The starting design is a 126-residue nanobody set against a bacterial cupin domain-containing protein. Its CDR2 and CDR3 loops make most of the contacts, lying across the target's strands and neighbouring loops, with some help from CDR1.

Target: MGEWANVVSEKNVPMRHTPWGGEIHWLTFPAVTDSPYLTSGILKIYPGQGHEPHIHQDSEEIILILEGTGIHRYILEDGAEKAFEVNPGDVLWMDRGQLHSTGNYSNGILKVFVVYTHRDIEPL

Starting design: QVQLVESGGGLVQAGGSLRLSCAVSGRTDDVLVTGWFRQAPGKEREFVAGITRISGSTYVADSAKGRFTISRDNAKNSVYLQMDSLKPEDTALYYCAAFAADSPLSGGLHSNFGYWGQGTQVTVSS

This is the structural model for those sequences.
Amino acid sequence: MGEWANVVSEKNVPMRHTPWGGEIHWLTFPAVTDSPYLTSGILKIYPGQGHEPHIHQDSEEIILILEGTGIHRYILEDGAEKAFEVNPGDVLWMDRGQLHSTGNYSNGILKVFVVYTHRDIEPL
Amino acid sequence: QVQLVESGGGLVQAGGSLRLSCAVSGRTDDVLVTGWFRQAPGKEREFVAGITRISGSTYVADSAKGRFTISRDNAKNSVYLQMDSLKPEDTALYYCAAFAADSPLSGGLHSNFGYWGQGTQVTVSS
Repeated sequence: MGEWANVVSEKNVPMRHTPWGGEIHWLTFPAVTDSPYLTSGILKIYPGQGHEPHIHQDSEEIILILEGTGIHRYILEDGAEKAFEVNPGDVLWMDRGQLHSTGNYSNGILKVFVVYTHRDIEPL
Repeated sequence: QVQLVESGGGLVQAGGSLRLSCAVSGRTDDVLVTGWFRQAPGKEREFVAGITRISGSTYVADSAKGRFTISRDNAKNSVYLQMDSLKPEDTALYYCAAFAADSPLSGGLHSNFGYWGQGTQVTVSS
């Protein structure tokens, strides 16, 4: 890990495209930092796009909405489905194995900060 | 539940303008997005525009971008579609629809509209 192991800037890490219409800059990630417990990144979701419903079996997830407006959907333990409009300043929490998705419901970029409680999460 | 009533359709010449209205009633606090879809004869229904209830963020389909504007008046529980620079290909039955918090977790953002009005006809003559 180079000289930014403790301080990582979005500008100094590679952008990667997601297959569902977004960009990810991994910040705390094995190729950038050596955290044994965490992965984090800046995710930008293009207008009208979003990740399909998915789970992270071994990781909780936190999402902080930085810019834009999204619709967040998830399933509760009893099978009930929930959806919320999410806006800058909102924090979303997903437990391990919880089915969820977040999509961009605007003509601009939906920018979020994501954190996973897992050292090396699969590409989005 | 949520009820939606459209108005403002009609006949207009190409290049003209028309404003559609959608009155939303019932459990309006459960509505996340109110939007407009349209269906031309022989074609599948397609998304036109939507607006979120809390922030008023809008998303407009590429076919309508730059020509159509969606807006709202929360005091009246109403959503509007301003259609400018109308073309004959905009001729369709226009539906107001709502995406509510109890929508199924499936498909993309535009496939979860569970409440629909009866539609208002827009006809654009050349």

Numbering is sequential along each chain, not by an antibody scheme. All structures and binding effects here are computed, not measured. Each design is made from the reference, the best so far, and compared with it.

The first design combines Y59D and L109Y. Binder Tyr59 lies against target Pro47, Gly48 and Tyr105 through Asn107, while binder Leu109 covers target Gly103 through Tyr105. The predicted effect is to weaken binding. Asp59 only grazes target Asn107, and Tyr109 keeps only target Tyr105. The lost surface probably matters, and the starting design remains the reference.

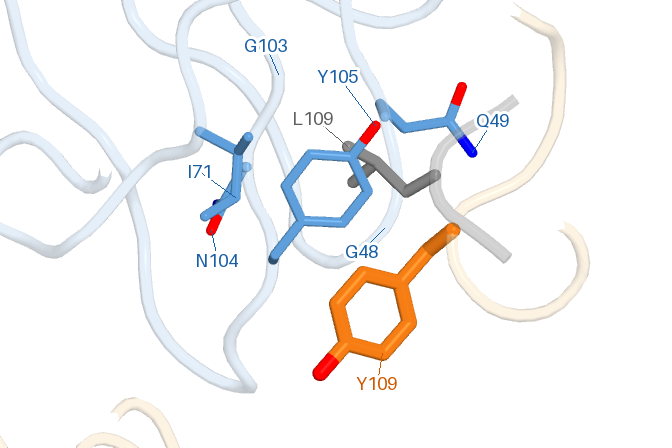
L109Y near target Gly103, Asn104 and Tyr105, with the old side chain gray, the new one orange and target residues blue. Throughout, dashed lines are the polar contacts of just the one model drawn; the discussion ignores those that don't recur across predictions.

Next come S55A and T58I in CDR2. Binder Ser55 hydrogen-bonds to target Thr69, Glu85 and Asn87, and Thr58 pairs backbone to backbone with target Asn107. This form is predicted to perform better and becomes the reference. The backbone bonds to Glu85 and Asn107 survive, while the serine's side-chain bonds vanish. These may have barely repaid the cost of shedding water.

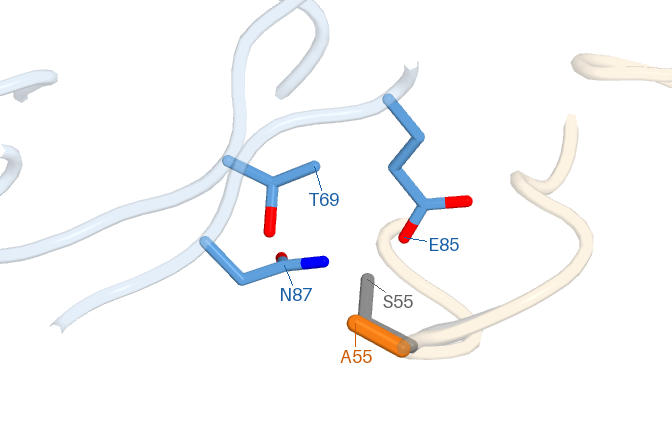
S55A beside target Thr69, Glu85 and Asn87.

H110F replaces a CDR3 histidine resting on target Tyr105. With it, the binder is expected to outbind the reference, so it is carried forward. Phe110 touches target Gly48 as well, and binder Phe47 now reaches Tyr105. A nonpolar ring plausibly suits this aromatic patch better than a polar one.

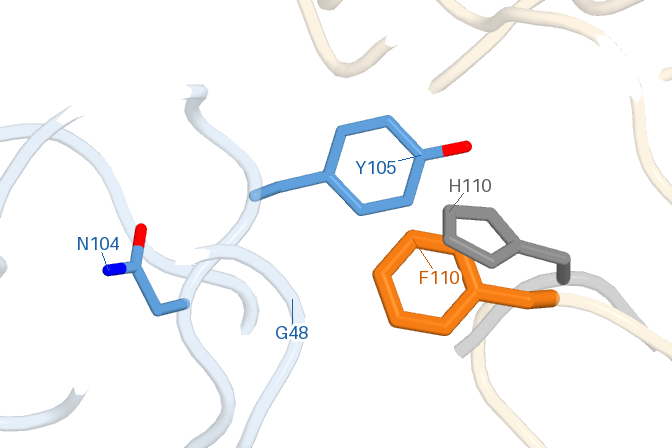
H110F with target Gly48, Asn104 and Tyr105.

I54P arrives with F99W. Binder Ile54 meets target Glu85 through packing and a backbone hydrogen bond, and Phe99 leans on target Ile71 and Arg73. This variant is predicted to be a much weaker binder. Trp99 keeps both partners, but the backbone bonds from binder positions 53 and 54 to Glu85 disappear. Proline has no amide hydrogen to donate, a likely cause, though tryptophan's bulk may contribute.

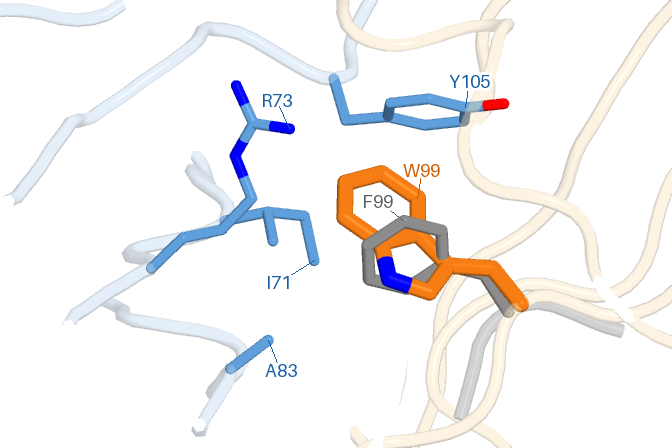
F99W near target Ile71 and Arg73.

A55L and A101Y enlarge binder alanines whose backbones bond to target Glu85 and Ala83, respectively. The modelled interface is far less stable. Leu55 keeps its bond and touches target Asn87, whereas Tyr101 trades its bond for contact with target Lys82. Binder Phe47, Thr52 and Ser57 also lose their contacts with target Tyr105, suggesting that the added bulk shifts the fit.

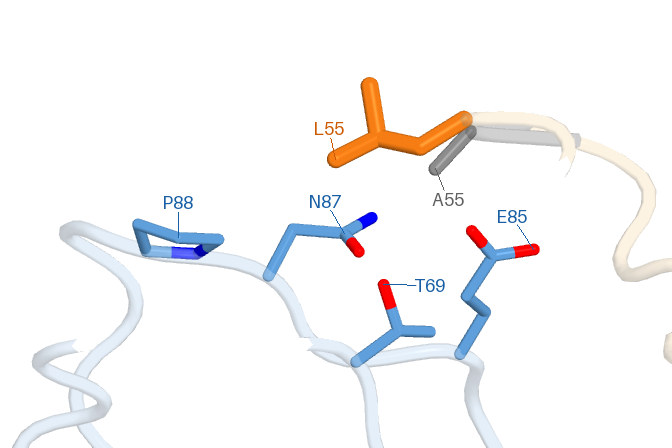
A55L beside target Thr69, Glu85 and Asn87.

G50M and T52Y both add bulk to CDR2. Binder Gly50 just brushes target Tyr105, while Thr52 nestles among target Thr69, Glu85 and Tyr105 and hydrogen-bonds to the glutamate. The pair is predicted to weaken binding greatly. No reliable bound arrangement emerges, so crowding is only a guess.

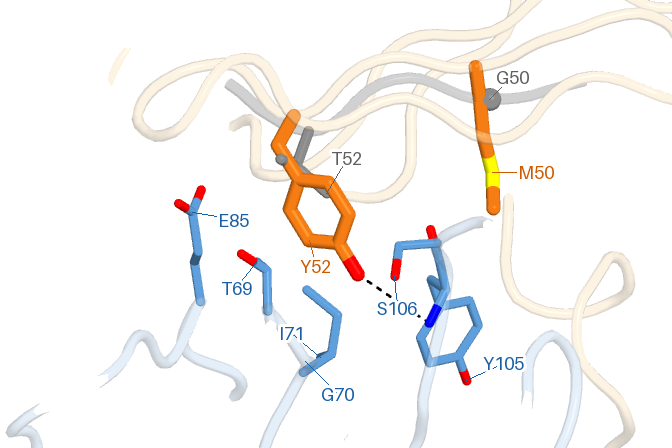
T52Y and G50M near target Thr69, Glu85 and Tyr105.

A101K alone changes the binder alanine that pairs with the backbone of target Ala83. This form is predicted to perform worse than the reference. Lys101 loses that bond and hardly reaches target Glu81 or Ala83. Since tyrosine here also lacked the bond, close backbone pairing may need a small side chain.

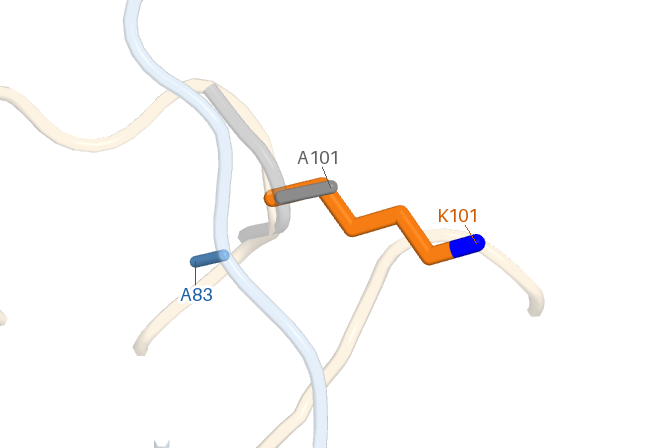
A101K beside target Ala83.

P104G and G107R alter CDR3, where binder Pro104 skims target Arg73 and Glu81, and the backbone of Gly107 bonds to Arg73. With both included, the binder is expected to underperform the reference. Gly104 stays peripheral, while Arg107 loses the bond and only grazes target Glu52. Either a looser loop or a bulky cation near Arg73 could be responsible.

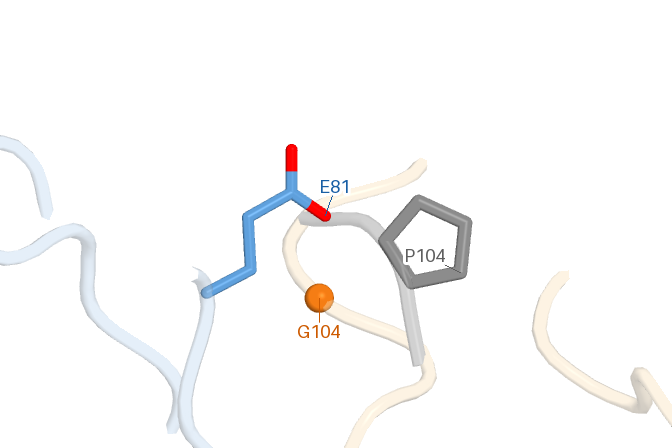
P104G near target Glu81.

L32V and I54L are conservative replacements. Binder Leu32 currently contacts target Ala83 and Phe84, and Ile54 sits against target Glu85. The variant is predicted to be a stronger binder and becomes the reference. Val32 contacts target Ile71 and Glu85 instead, while Leu54 preserves both the packing and the backbone bond. The contacts do not show which replacement helps.

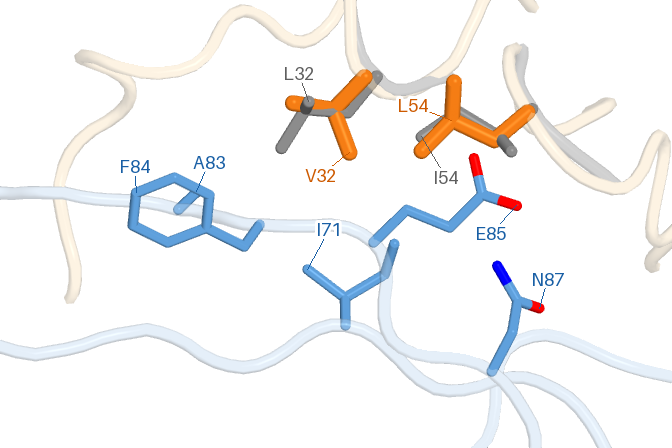
L32V and I54L with target Ile71, Ala83, Phe84 and Glu85.

S103V changes a binder serine in only glancing contact with target Glu81. The modelled interface is about as stable as before, and the reference stands. Valine is equally remote, so its nonpolar surface probably finds nothing to cover.

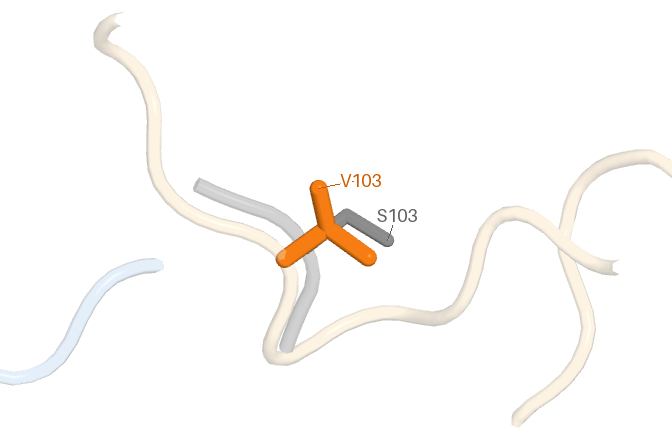
S103V, with no target residue close enough to be drawn.

V33A trims a CDR1 valine that touches target Tyr105. It is predicted to leave binding essentially as it is, and is not kept. Alanine still reaches the tyrosine, suggesting that valine's branches add little.

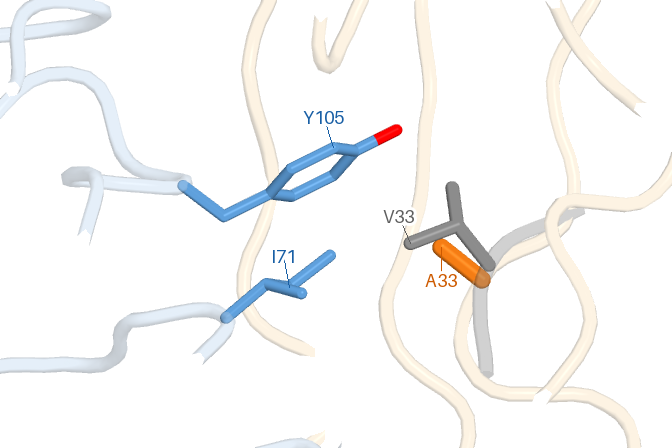
V33A near target Ile71 and Tyr105.

F99L and F110Y change binder rings that lie against target Arg73 and against target Gly48 and Tyr105, respectively. This form is predicted to perform worse. Leu99 loses the arginine, while Tyr110 keeps its partners and adds a hydrogen bond to the backbone of target Asn104. Losing an aromatic face beside the cation may outweigh that bond, although burying the hydroxyl could itself be costly.

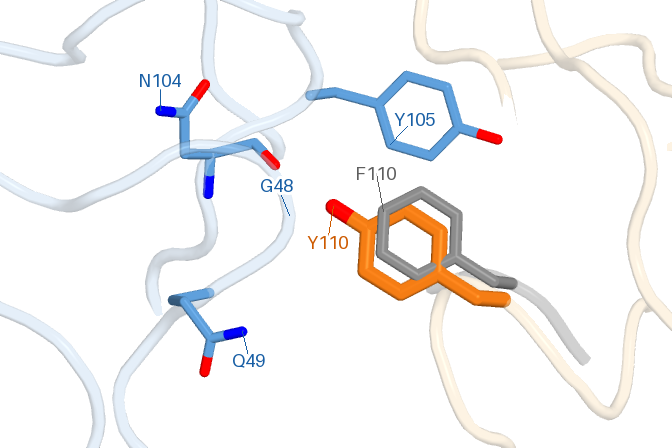
F110Y with target Gly48, Asn104 and Tyr105.

L109A shortens a binder leucine now seated among target Ile71, Arg73, Gly103 and Tyr105. With it, the binder is expected to fall far short of the reference. Alanine scarcely reaches target Gly48 and Tyr105, and binder Leu105 loses its backbone bond to Arg73. Leucine probably fills a hollow that alanine leaves empty and that the earlier tyrosine fitted poorly.

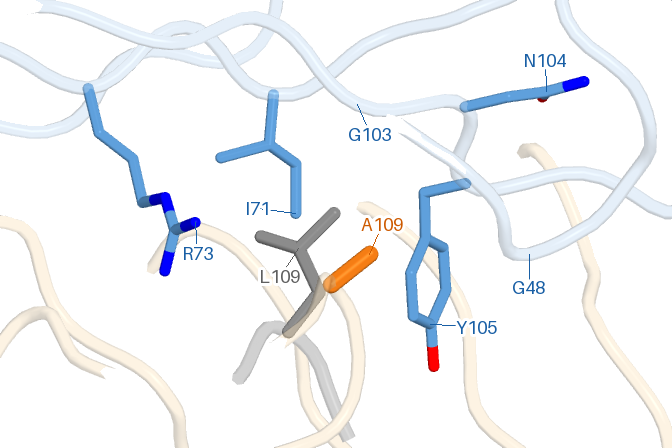
L109A among target Ile71, Arg73, Gly103 and Tyr105.

L105E is paired with F110L. Binder Leu105 fits among target Pro53, Arg73, Ile75 and Leu99, its backbone bonding to Arg73 and Glu81, while Phe110 covers target Gly48 and Tyr105. This variant is predicted to be a much weaker binder. Glu105 forfeits those contacts and brings its negative charge close to target Glu81, and Leu110 only grazes Tyr105. Repulsion and lost nonpolar packing may both contribute.

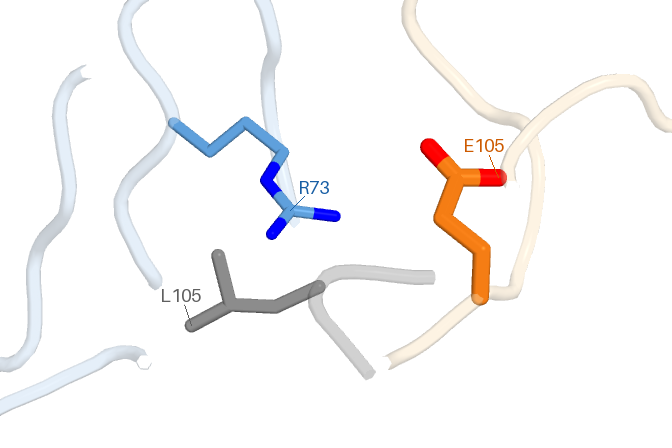
L105E near target Arg73, with the old binder laid onto the new pose.

V33M and D102R replace binder Val33, which touches target Tyr105, and Asp102, which barely reaches target Glu81. The modelled interface is less stable. Met33 adds target Ile71, but Arg102 stays distant from the glutamate. Binder Thr52 and Ser57 lose their hold on Tyr105, and binder Gly107 its bond to target Arg73, so the larger side chains may unsettle the loops.

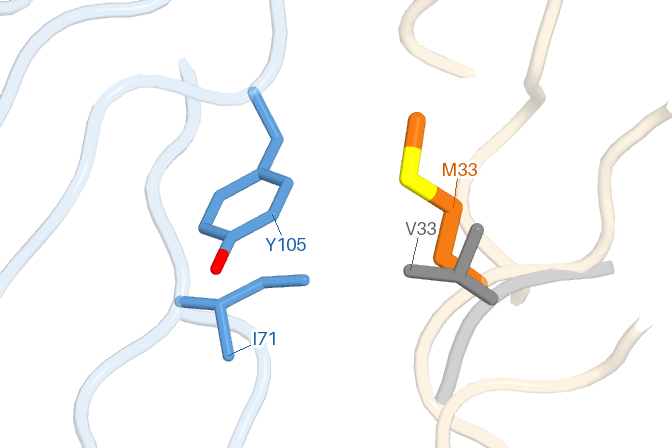
V33M near target Ile71 and Tyr105.

I58T accompanies L105F. Binder Ile58 pairs with the backbone of target Asn107, and Leu105 occupies the pocket around target Pro53, Ile75 and Leu99. Their predicted effect is to weaken binding. Thr58 keeps its bond. Phe105 adds target Tyr74 and His100 but loses the backbone bond to target Arg73, and binder Leu109 loses target Ile71 and Arg73. The ring may be too large for the loop to seat well.

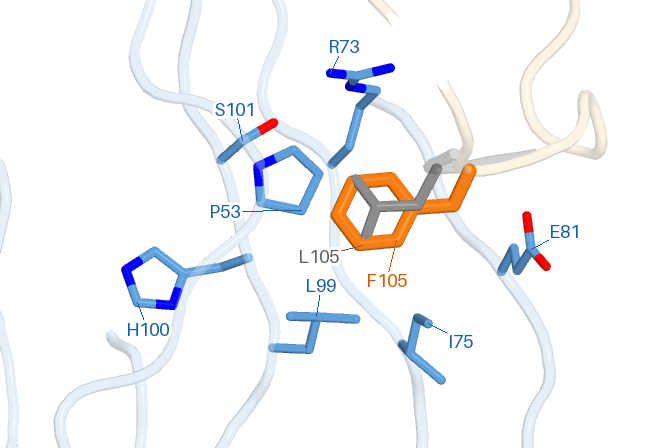
L105F among target Pro53, Arg73, Ile75, Leu99 and His100.

I58T is then tried alone, at the same backbone contact with target Asn107. This form is predicted to perform on a par with the reference, which stands. The bond persists. This points to L105F as the liability in the preceding design, and suggests that S55A supplied the gain when it came with T58I.

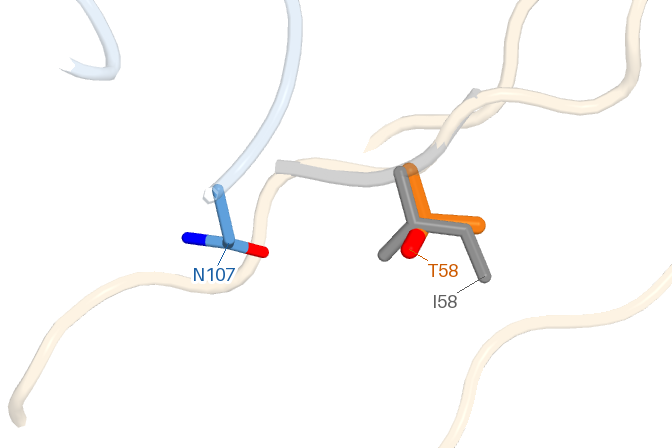
I58T beside target Asn107.

I58A cuts the same binder side chain, beside target Asn107, to a methyl group. With it, the binder is expected to track the reference closely, and it is not adopted. The backbone bond again survives, so side-chain identity seems to matter little here.

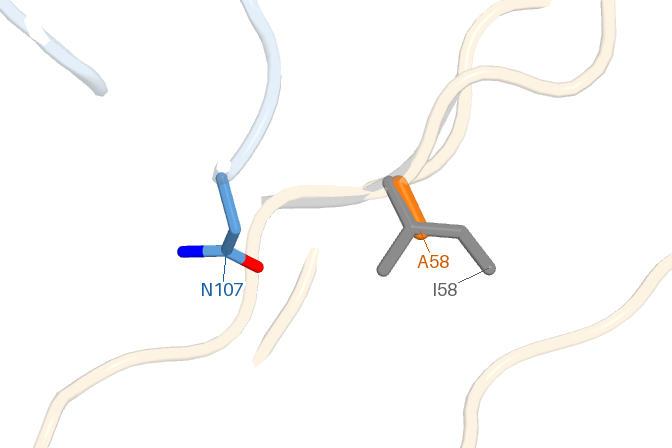
I58A beside target Asn107.

The best design overall carries L32V, I54L, S55A, T58I and H110F. It is predicted to bind far better than the start, with a confidently modelled interface.

Final design: QVQLVESGGGLVQAGGSLRLSCAVSGRTDDVVVTGWFRQAPGKEREFVAGITRLAGSIYVADSAKGRFTISRDNAKNSVYLQMDSLKPEDTALYYCAAFAADSPLSGGLFSNFGYWGQGTQVTVSS

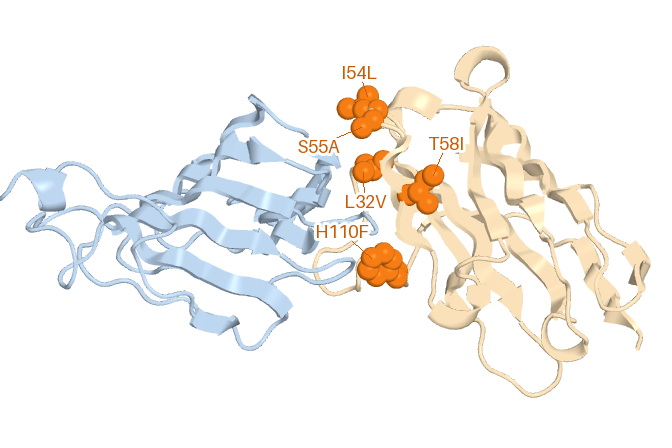
The whole final complex, with the target pale blue, the binder pale orange and side chains that differ from the start as orange spheres.

Against this target, the predictions favor close backbone hydrogen bonding supported by well-sized nonpolar side chains. Binder positions 53 to 55 bond to target Glu85, positions 58 and 60 to target Asn107, position 101 to target Ala83, and positions 105 and 107 to target Arg73. Alanine suits binder positions 55 and 101. The favored packing uses leucine at binder position 109, and at 105 for the pocket lined by target Pro53, Ile75 and Leu99. Binder Phe110 and Tyr59 cover target Gly48 and Tyr105, and binder Phe99 meets target Arg73. Val32 and Leu54 are favored as a pair, while binder positions 33, 58 and 103 tolerate the modest changes tried.

The clearest things for a binder to avoid are alanine at 109, lysine at 101 and, by inference, phenylalanine at 105. Proline at 54, aspartate at 59, bulk at 50, 52 or 107, and an acid at 105 near target Glu81 are also suspect, though each was tried only alongside another replacement. Extra contacts tend not to pay in these predictions when the existing backbone bonds are lost.